Scientist: An aspartate on a target helix stands out at this site, surrounded by binder lysine, leucine and arginine side chains. The target is an ABM domain-containing protein from Alphaproteobacteria, and the design is a 78-residue minibinder.

The target sequence is: MTAGREKAQRRGTERLGAAAFAITVAFELLEGAFPEFHRLVTENAALSVELEPDCLRFDVLTPADAAASSHVFLYEIYRDRAAFDLHLASDHFRQFDQRSRDLVISKTVVAYRVEENAKVREAT

The starting binder is: NLNETSDEEKRERPQPERERKAKELKKLIKEGEISPEARKEAKKLYKRLKRLIKKAEKSPAAIPEIISIMVQIRETLQ

This is the structural model for those sequences.
């Protein structure tokens, strides 16, 4: 109940508590796997934001041209590297990783330091 | 140029990847630390998986069930 309100307040002070650690994940999926993979990754994304105070963003993206059934891209932001390590140890991530493994041809993970965040004005 | 594109498209074709995934599952079923009941169930699912993969060479309609069965096998292996 109060966790949702605290996340909203943190959005108002985003520059002062800037996220330091970003992750990108590029998946290539087995043909036909997108509906099941999308269900799994969407659940993992929602639980990550809900259950991990320091998971600050978790976007699930697909190519805009609608030929997206074999490619998914994740953009994740954590407060720091330790927050990402906690994510990897979480039950929801481990379930996602286990259940999706047979659906994934390749997975490329890259980590970044966030140097600057430009705020979205309509985010209020 | 054309030959390179054809080879890359073959590498991206899903049939070899399905067969590779099925072989990985077969190995886990054979070597996994699972109960006899789970192994029996997984073997039945694997036999069906193999037939569906072969059918999918000519009928894409089999693909959704291939995916579903792969998920079921993984869940059985825990």
């Amino acid at each position: 109940m109060t966790a949702g309100r605290e996340k909203a307040q943190r959005r108002g002070t985003e520059r002062l508590g800037a996220a330091a650690f970003a992750i990108t994940v590029a998946f290539e999926l087995l043909e036909g796997a997108f509906p099941e993979f999308h269900r799994l990754v969407t659940e993992n994304a929602a639980l990550s934001v809900e259950l991990e105070p320091d998971c600050l963003r978790f976007d699930v993206l697909t190519p805009a041209d609608a030929a997206a059934s074999s490619h998914v891209f994740l953009y994740e932001i954590y407060r720091d590297r330790a927050a990402f390590d906690l994510h990897l140890a979480s039950d929801h991530f481990r379930q996602f990783d286990q259940r999706s493994r047979d659906l994934v041809i390749s997975k490329t993970v890259v980590a970044y330091r966030v140097e600057e965040n430009a705020k979205v004005r309509e985010a209020t | 140029n054309l030959n390179e594109t054809s080879d890359e498209e073959k590498r991206e074709r899903p049939q070899p990847e399905r067969e590779r995934k099925a072989k990985e599952l077969k190995k886990l079923i054979k070597e996994g630390e699972i109960s006899p009941e789970a192994r029996k169930e997984a073997k039945k699912l694997y036999k069906r998986l193999k037939r569906l993969i072969k059918k999918a060479e000519k009928s894409p309609a089999a693909i959704p069930e291939i995916i579903s069965i792969m998920v079921q096998i993984r869940e059985t292996l825990q």

Colleague: That aspartate is D102, and binder helices 1 and 3 meet the surface around it. Every structure and outcome here is computed, and none comes from measurement.

Scientist: The first mutation is E17Q, on binder helix 1, where the glutamate rests against target I105. How does it fare?

Colleague: It scores above the starting design and becomes the baseline, the running best on which each round builds. Q17 keeps the I105 contact. Shedding a negative charge probably helps near acidic target residues such as E28.

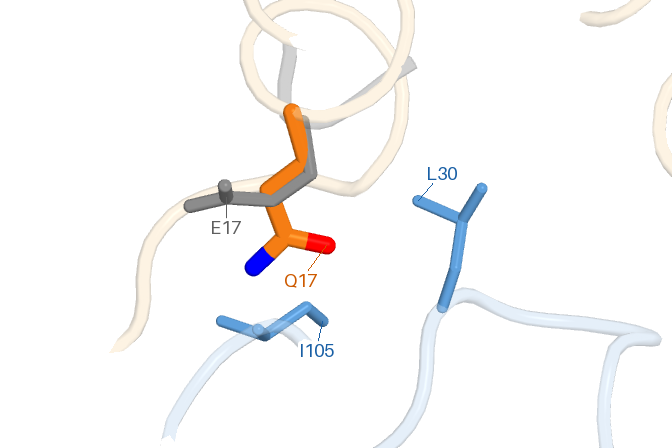
Binder E17Q beside target L30 and I105, with the old side chain gray, the new one orange and target residues blue. Throughout, dashed lines are the polar contacts of just the one model drawn; the discussion ignores those that don't recur across predictions.

Scientist: What about P14F? That helix 1 proline only grazes target E31.

Colleague: It ranks far lower. The binder adopts a different pose, with F14 against target L30, G32, A33 and L103. Binder I67 normally covers much of that patch, so the ring may compete with it.

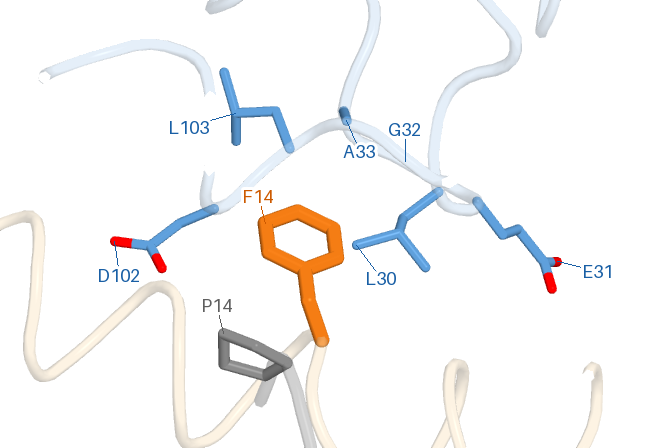
P14F with target L30, G32, A33 and L103, the old binder overlaid on the new pose.

Scientist: And L25T, where the helix 1 leucine lies against target D102?

Colleague: That is predicted to be strongly deleterious, and no reliable bound arrangement emerges. Threonine is shorter and less suited to helices, so it may lose both reach and local structure.

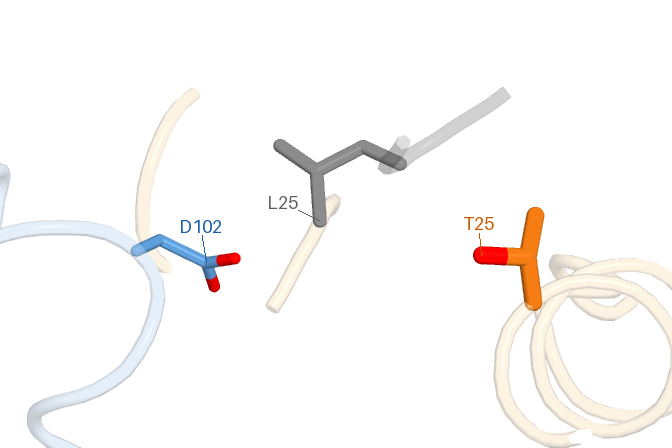
L25T near target D102, overlaid on the earlier pose.

Scientist: Binder Q17 touches target I105. What does Q17R do?

Colleague: It scores far below the baseline. R17 keeps I105 and adds a salt bridge to target E28, while binder V71 gains target L103. Those contacts don't explain the drop, and they show that a new salt bridge need not improve a design.

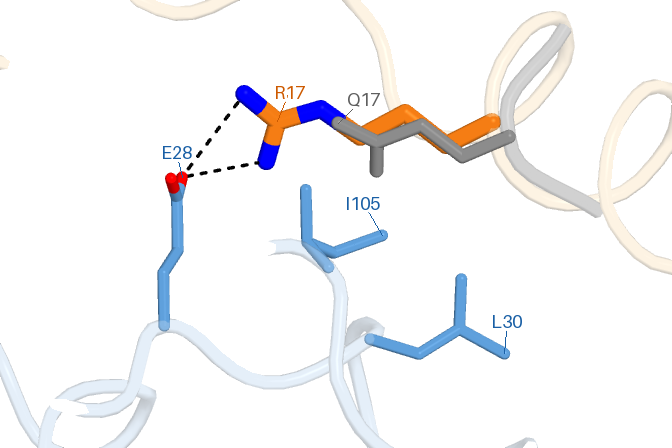
Q17R with target E28, L30 and I105.

Scientist: Suppose that same glutamine against I105 becomes aromatic, with Q17Y?

Colleague: The variant is expected to be a much weaker binder, and its placement is uncertain. Taken with arginine, this suggests that the position tolerates bulk poorly. Q17 stays.

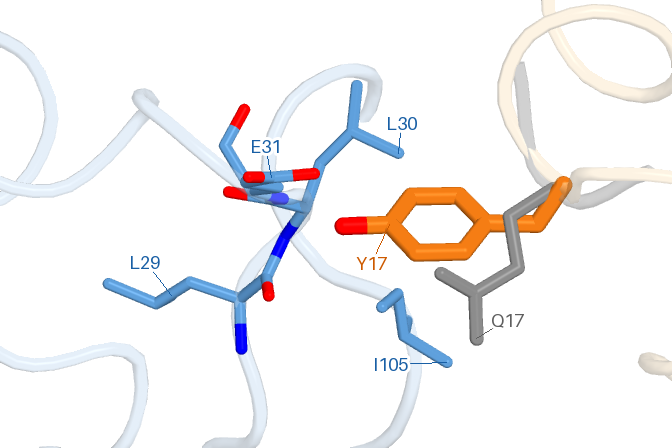
Q17Y near target L30, E31 and I105, overlaid on the earlier pose.

Scientist: On binder helix 3, I67 covers target L30, G32 and A33. How does I67N compare?

Colleague: It is far inferior by the score, with no dependable docking. Leucine, glycine and alanine offer a largely nonpolar surface, where a buried amide would probably give up water without finding good hydrogen-bond partners.

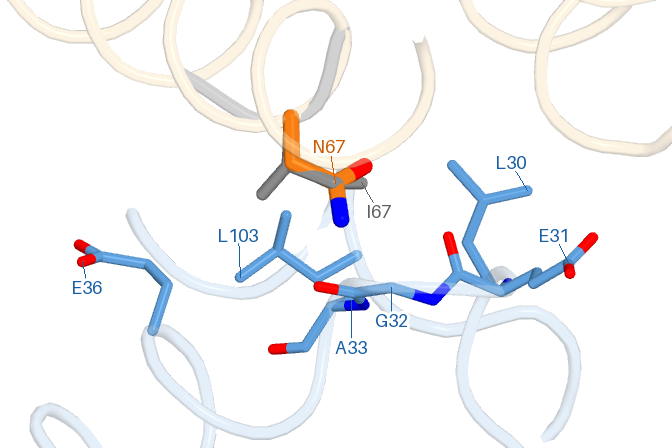
I67N near target L30, G32 and A33, overlaid on the earlier pose.

Scientist: K21, on binder helix 1, hydrogen-bonds to the backbone of target R101 and V104 and leans on D102. What happens with K21G?

Colleague: The design ranks much lower, and the prediction cannot settle on a complex. Glycine has no side chain to reach those backbone carbonyls, and it may loosen the helix too.

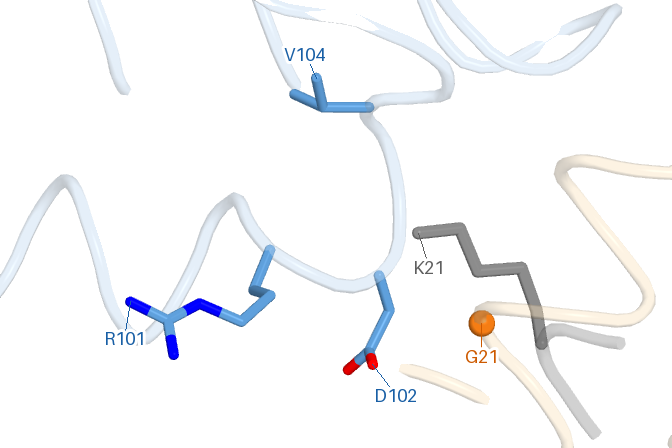
K21G near target R101, D102 and V104, overlaid on the earlier pose.

Scientist: And V71N, where the helix 3 valine touches target E36?

Colleague: It scores far below the baseline and lacks a trustworthy pose. Even glutamate has a nonpolar stretch, and target L103 is nearby, so a small hydrophobic side chain plausibly fits better than an amide.

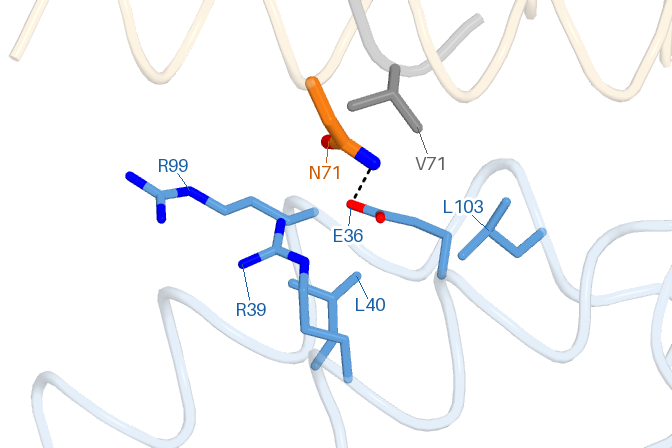
V71N with target E36, R99 and L103.

Scientist: This round pairs I67Q with E75A on helix 3. I67 sits on target L30, G32 and A33, while E75 just brushes target R99.

Colleague: Together they are predicted to be highly deleterious, leaving the binder without a clear position. Neither mutation is isolated, though the resemblance to I67N makes a polar residue at 67 the likelier cause.

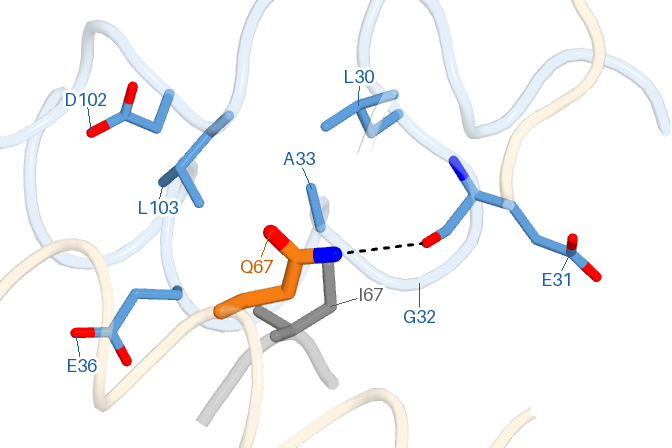
I67Q with target L30, G32, A33 and L103.

Scientist: At the binder's C-terminal tip, Q78 hardly reaches target Q98. What does Q78L bring?

Colleague: It is superior by the score and joins E17Q in the baseline. L78 settles against Q98, and binder E75 now contacts target R99. Leucine probably suits the methylene groups of the target glutamine, helping to seat this end of the binder.

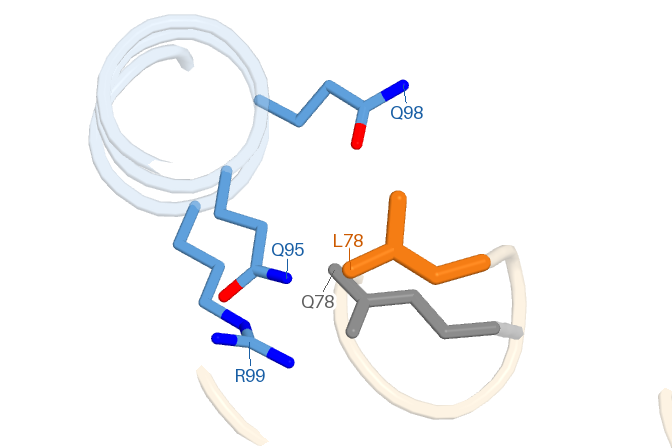
Q78L with target Q95, Q98 and R99.

Scientist: Binder R18, on helix 1, forms a salt bridge with target E31. How about R18A?

Colleague: That ranks lower. A18 only skims target L30, the bridge is gone, and binder P14 loses its contact with E31. The likely cost is a looser hold on this target loop, with nothing to compensate.

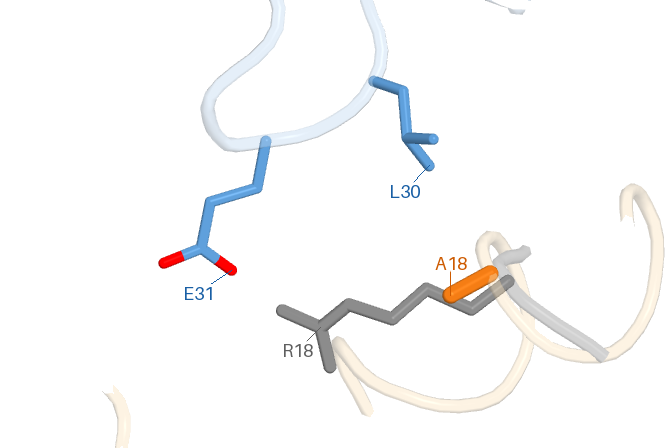
R18A with target L30 and E31.

Scientist: Now P14F comes up with L78 present and the proline resting on target E31. What is the result?

Colleague: It is again far inferior by the score. The pose changes and F14 lands on target L30, G32, A33 and L103, consistent with the same competition for the nonpolar patch.

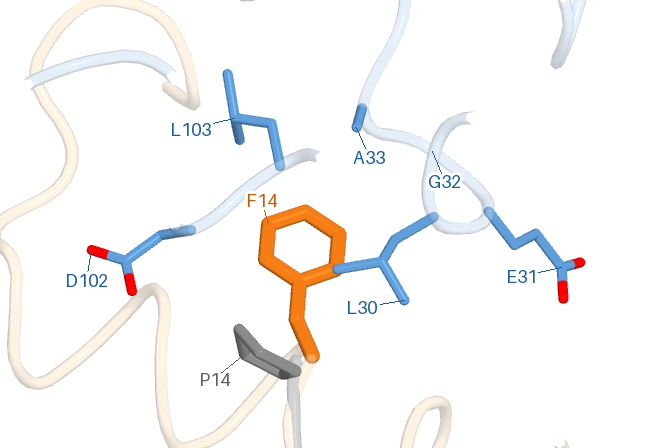
P14F with target L30, G32, A33 and L103, the old binder overlaid on the new pose.

Scientist: And P14F together with P16K? P14 touches target E31, while P16, also on helix 1, has no consistent target partner.

Colleague: The pair scores above the baseline, so both are carried forward. F14 now lies against E31, binder R18 gains target L30, and binder L78 gains target R99. Comparison with the previous round shows that P16K changes how F14 is accommodated, although K16 makes no steady contact itself. Replacing that proline may let helix 1 form more regularly and aim the ring differently. What P16K would do alone is unknown.

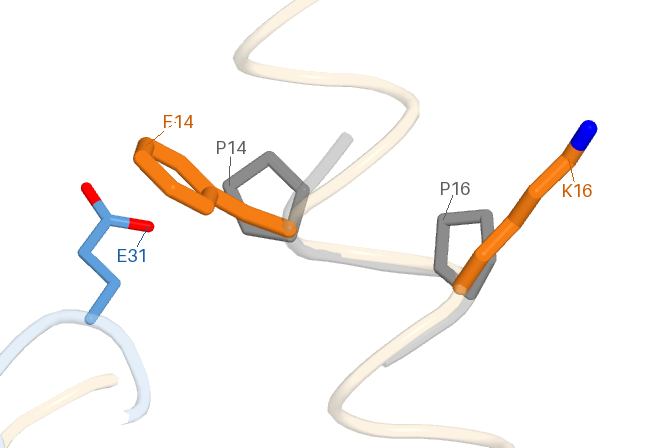
P14F and P16K with target E31.

Scientist: Binder R18 now touches target L30 as well as bridging to E31. What follows from R18V?

Colleague: It is predicted to be neutral, and the baseline keeps R18. V18 has no lasting target contact, binder K21 loses its hydrogen bond to target R101, and binder M70 loses L30. However, binder K10 takes up a salt bridge with E31, and F14 reaches L30. That may offset the losses in a way not seen with R18A on the earlier baseline.

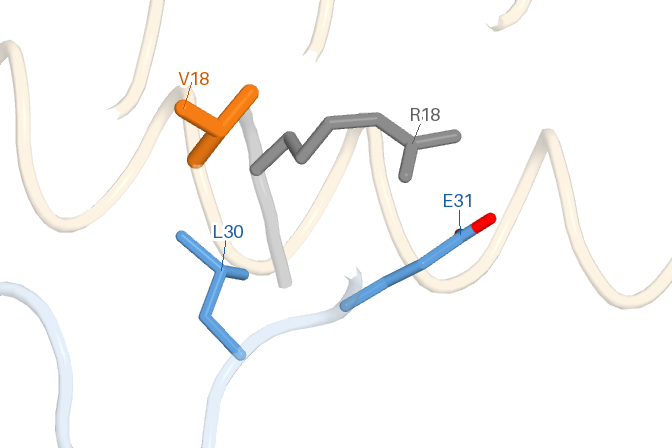
R18V with target L30 and E31.

Scientist: What about E41K, on binder helix 2, where the glutamate has no regular contact with the target?

Colleague: It ranks about level and is not kept. K41 makes no steady contact either, so the charge reversal is probably too distant to matter.

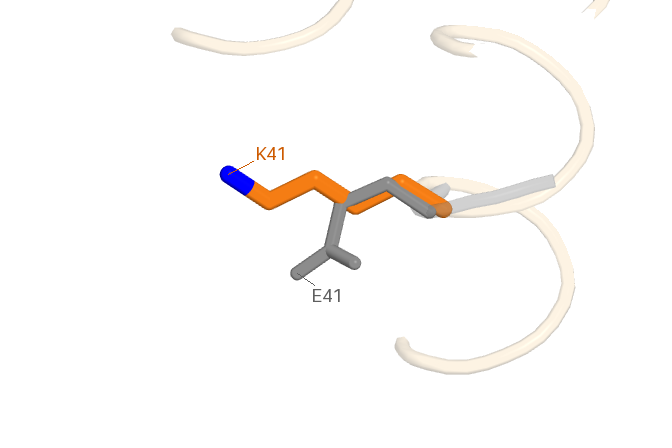
E41K, with no target residue close enough to be drawn.

Scientist: Take R74Q with L78Q. R74, on binder helix 3, forms a salt bridge with target D102, and L78 lies against target Q98 and R99.

Colleague: That design is expected to be a far weaker binder, and it has no well-defined pose. It removes the charge facing D102 and reverses the earlier leucine gain. Either could contribute, and this round cannot separate them.

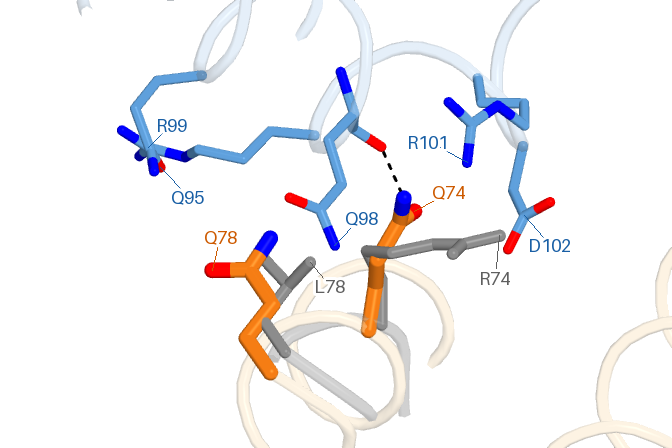
R74Q and L78Q with target Q98, R99 and D102.

Scientist: How does R18K do, replacing the arginine that meets target L30 and E31?

Colleague: It scores about the same, so R18 stays. K18 preserves the E31 salt bridge while binder K21 picks up L30. Lysine seems able to supply the same charge pairing.

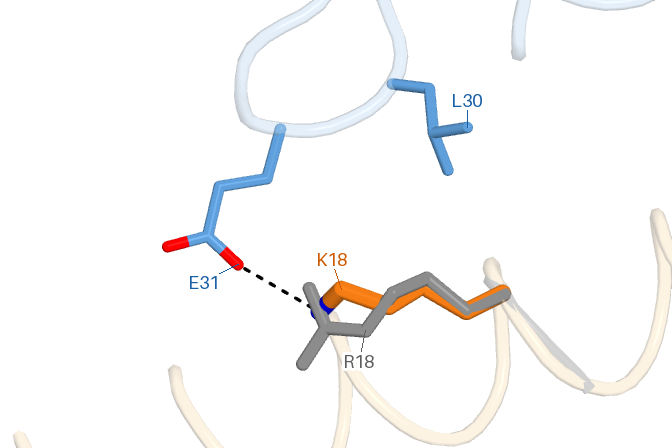
R18K with target L30 and E31.

Scientist: Binder F14 rests on target E31. What does adding a hydroxyl through F14Y do?

Colleague: It is inferior by the score. Y14 still touches E31, so the contacts offer no explanation. The hydroxyl might be partly buried without a good partner.

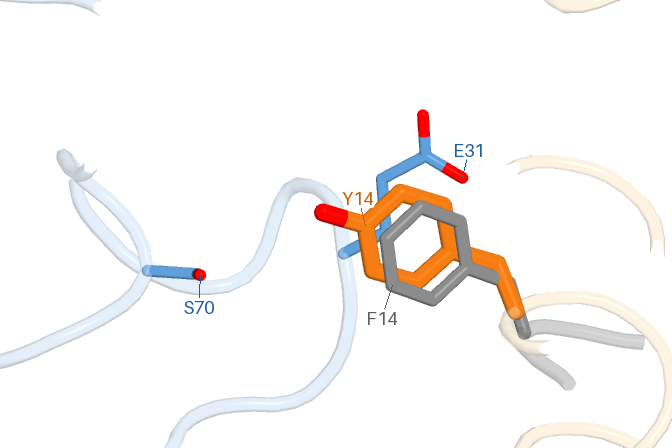
F14Y with target E31 and S70.

Scientist: And R74T alone, at the binder arginine paired with target D102?

Colleague: It ranks far lower, with no convincing placement on the target. Short, uncharged threonine cannot make that salt bridge and may also weaken the helix. This single mutation points to R74 mattering in its own right.

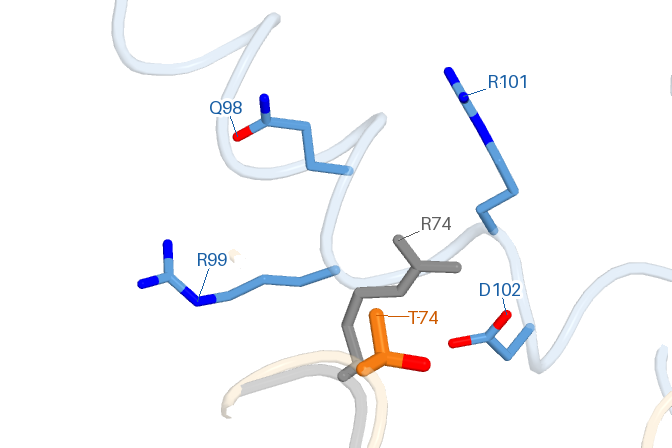
R74T near target Q98 and D102, overlaid on the earlier pose.

Scientist: Which design is best overall?

Colleague: The one carrying P14F, P16K, E17Q and Q78L. It ranks far higher than the start, and its interface is predicted with confidence.

Its sequence is: NLNETSDEEKRERFQKQRERKAKELKKLIKEGEISPEARKEAKKLYKRLKRLIKKAEKSPAAIPEIISIMVQIRETLL

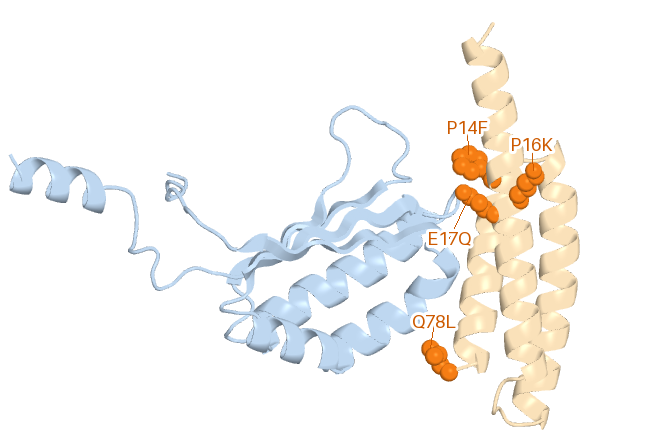
The whole final complex, with the target pale blue, the binder pale orange and the side chains changed by P14F, P16K, E17Q and Q78L as orange spheres.

Scientist: So what does this target want from a binder?

Colleague: The predictions favor surrounding target D102 with binder R74 for a salt bridge, L25 for packing, and K21 for hydrogen bonds to the neighboring backbone. They also favor nonpolar side chains on helix 3, with I67 over target L30, G32 and A33, M70 alongside, and V71 against target E36.

At the edges, they prefer neutral binder Q17 against target I105 and hydrophobic L78 against target Q98 and R99. Target E31 appears to want a positive partner, from binder position 18 or possibly K10, and binder F14 is favored beside it only with P16K. Binder R13 and E75 add salt bridges to target E28 and R99, though their individual value is untested.

The changes to avoid are polar replacements at binder positions 25, 67 and 71, short uncharged residues at 21 and 74, bulky ones at 17, alanine at 18 without another partner for E31, and, at 14, tyrosine or a phenylalanine with P16 still in place.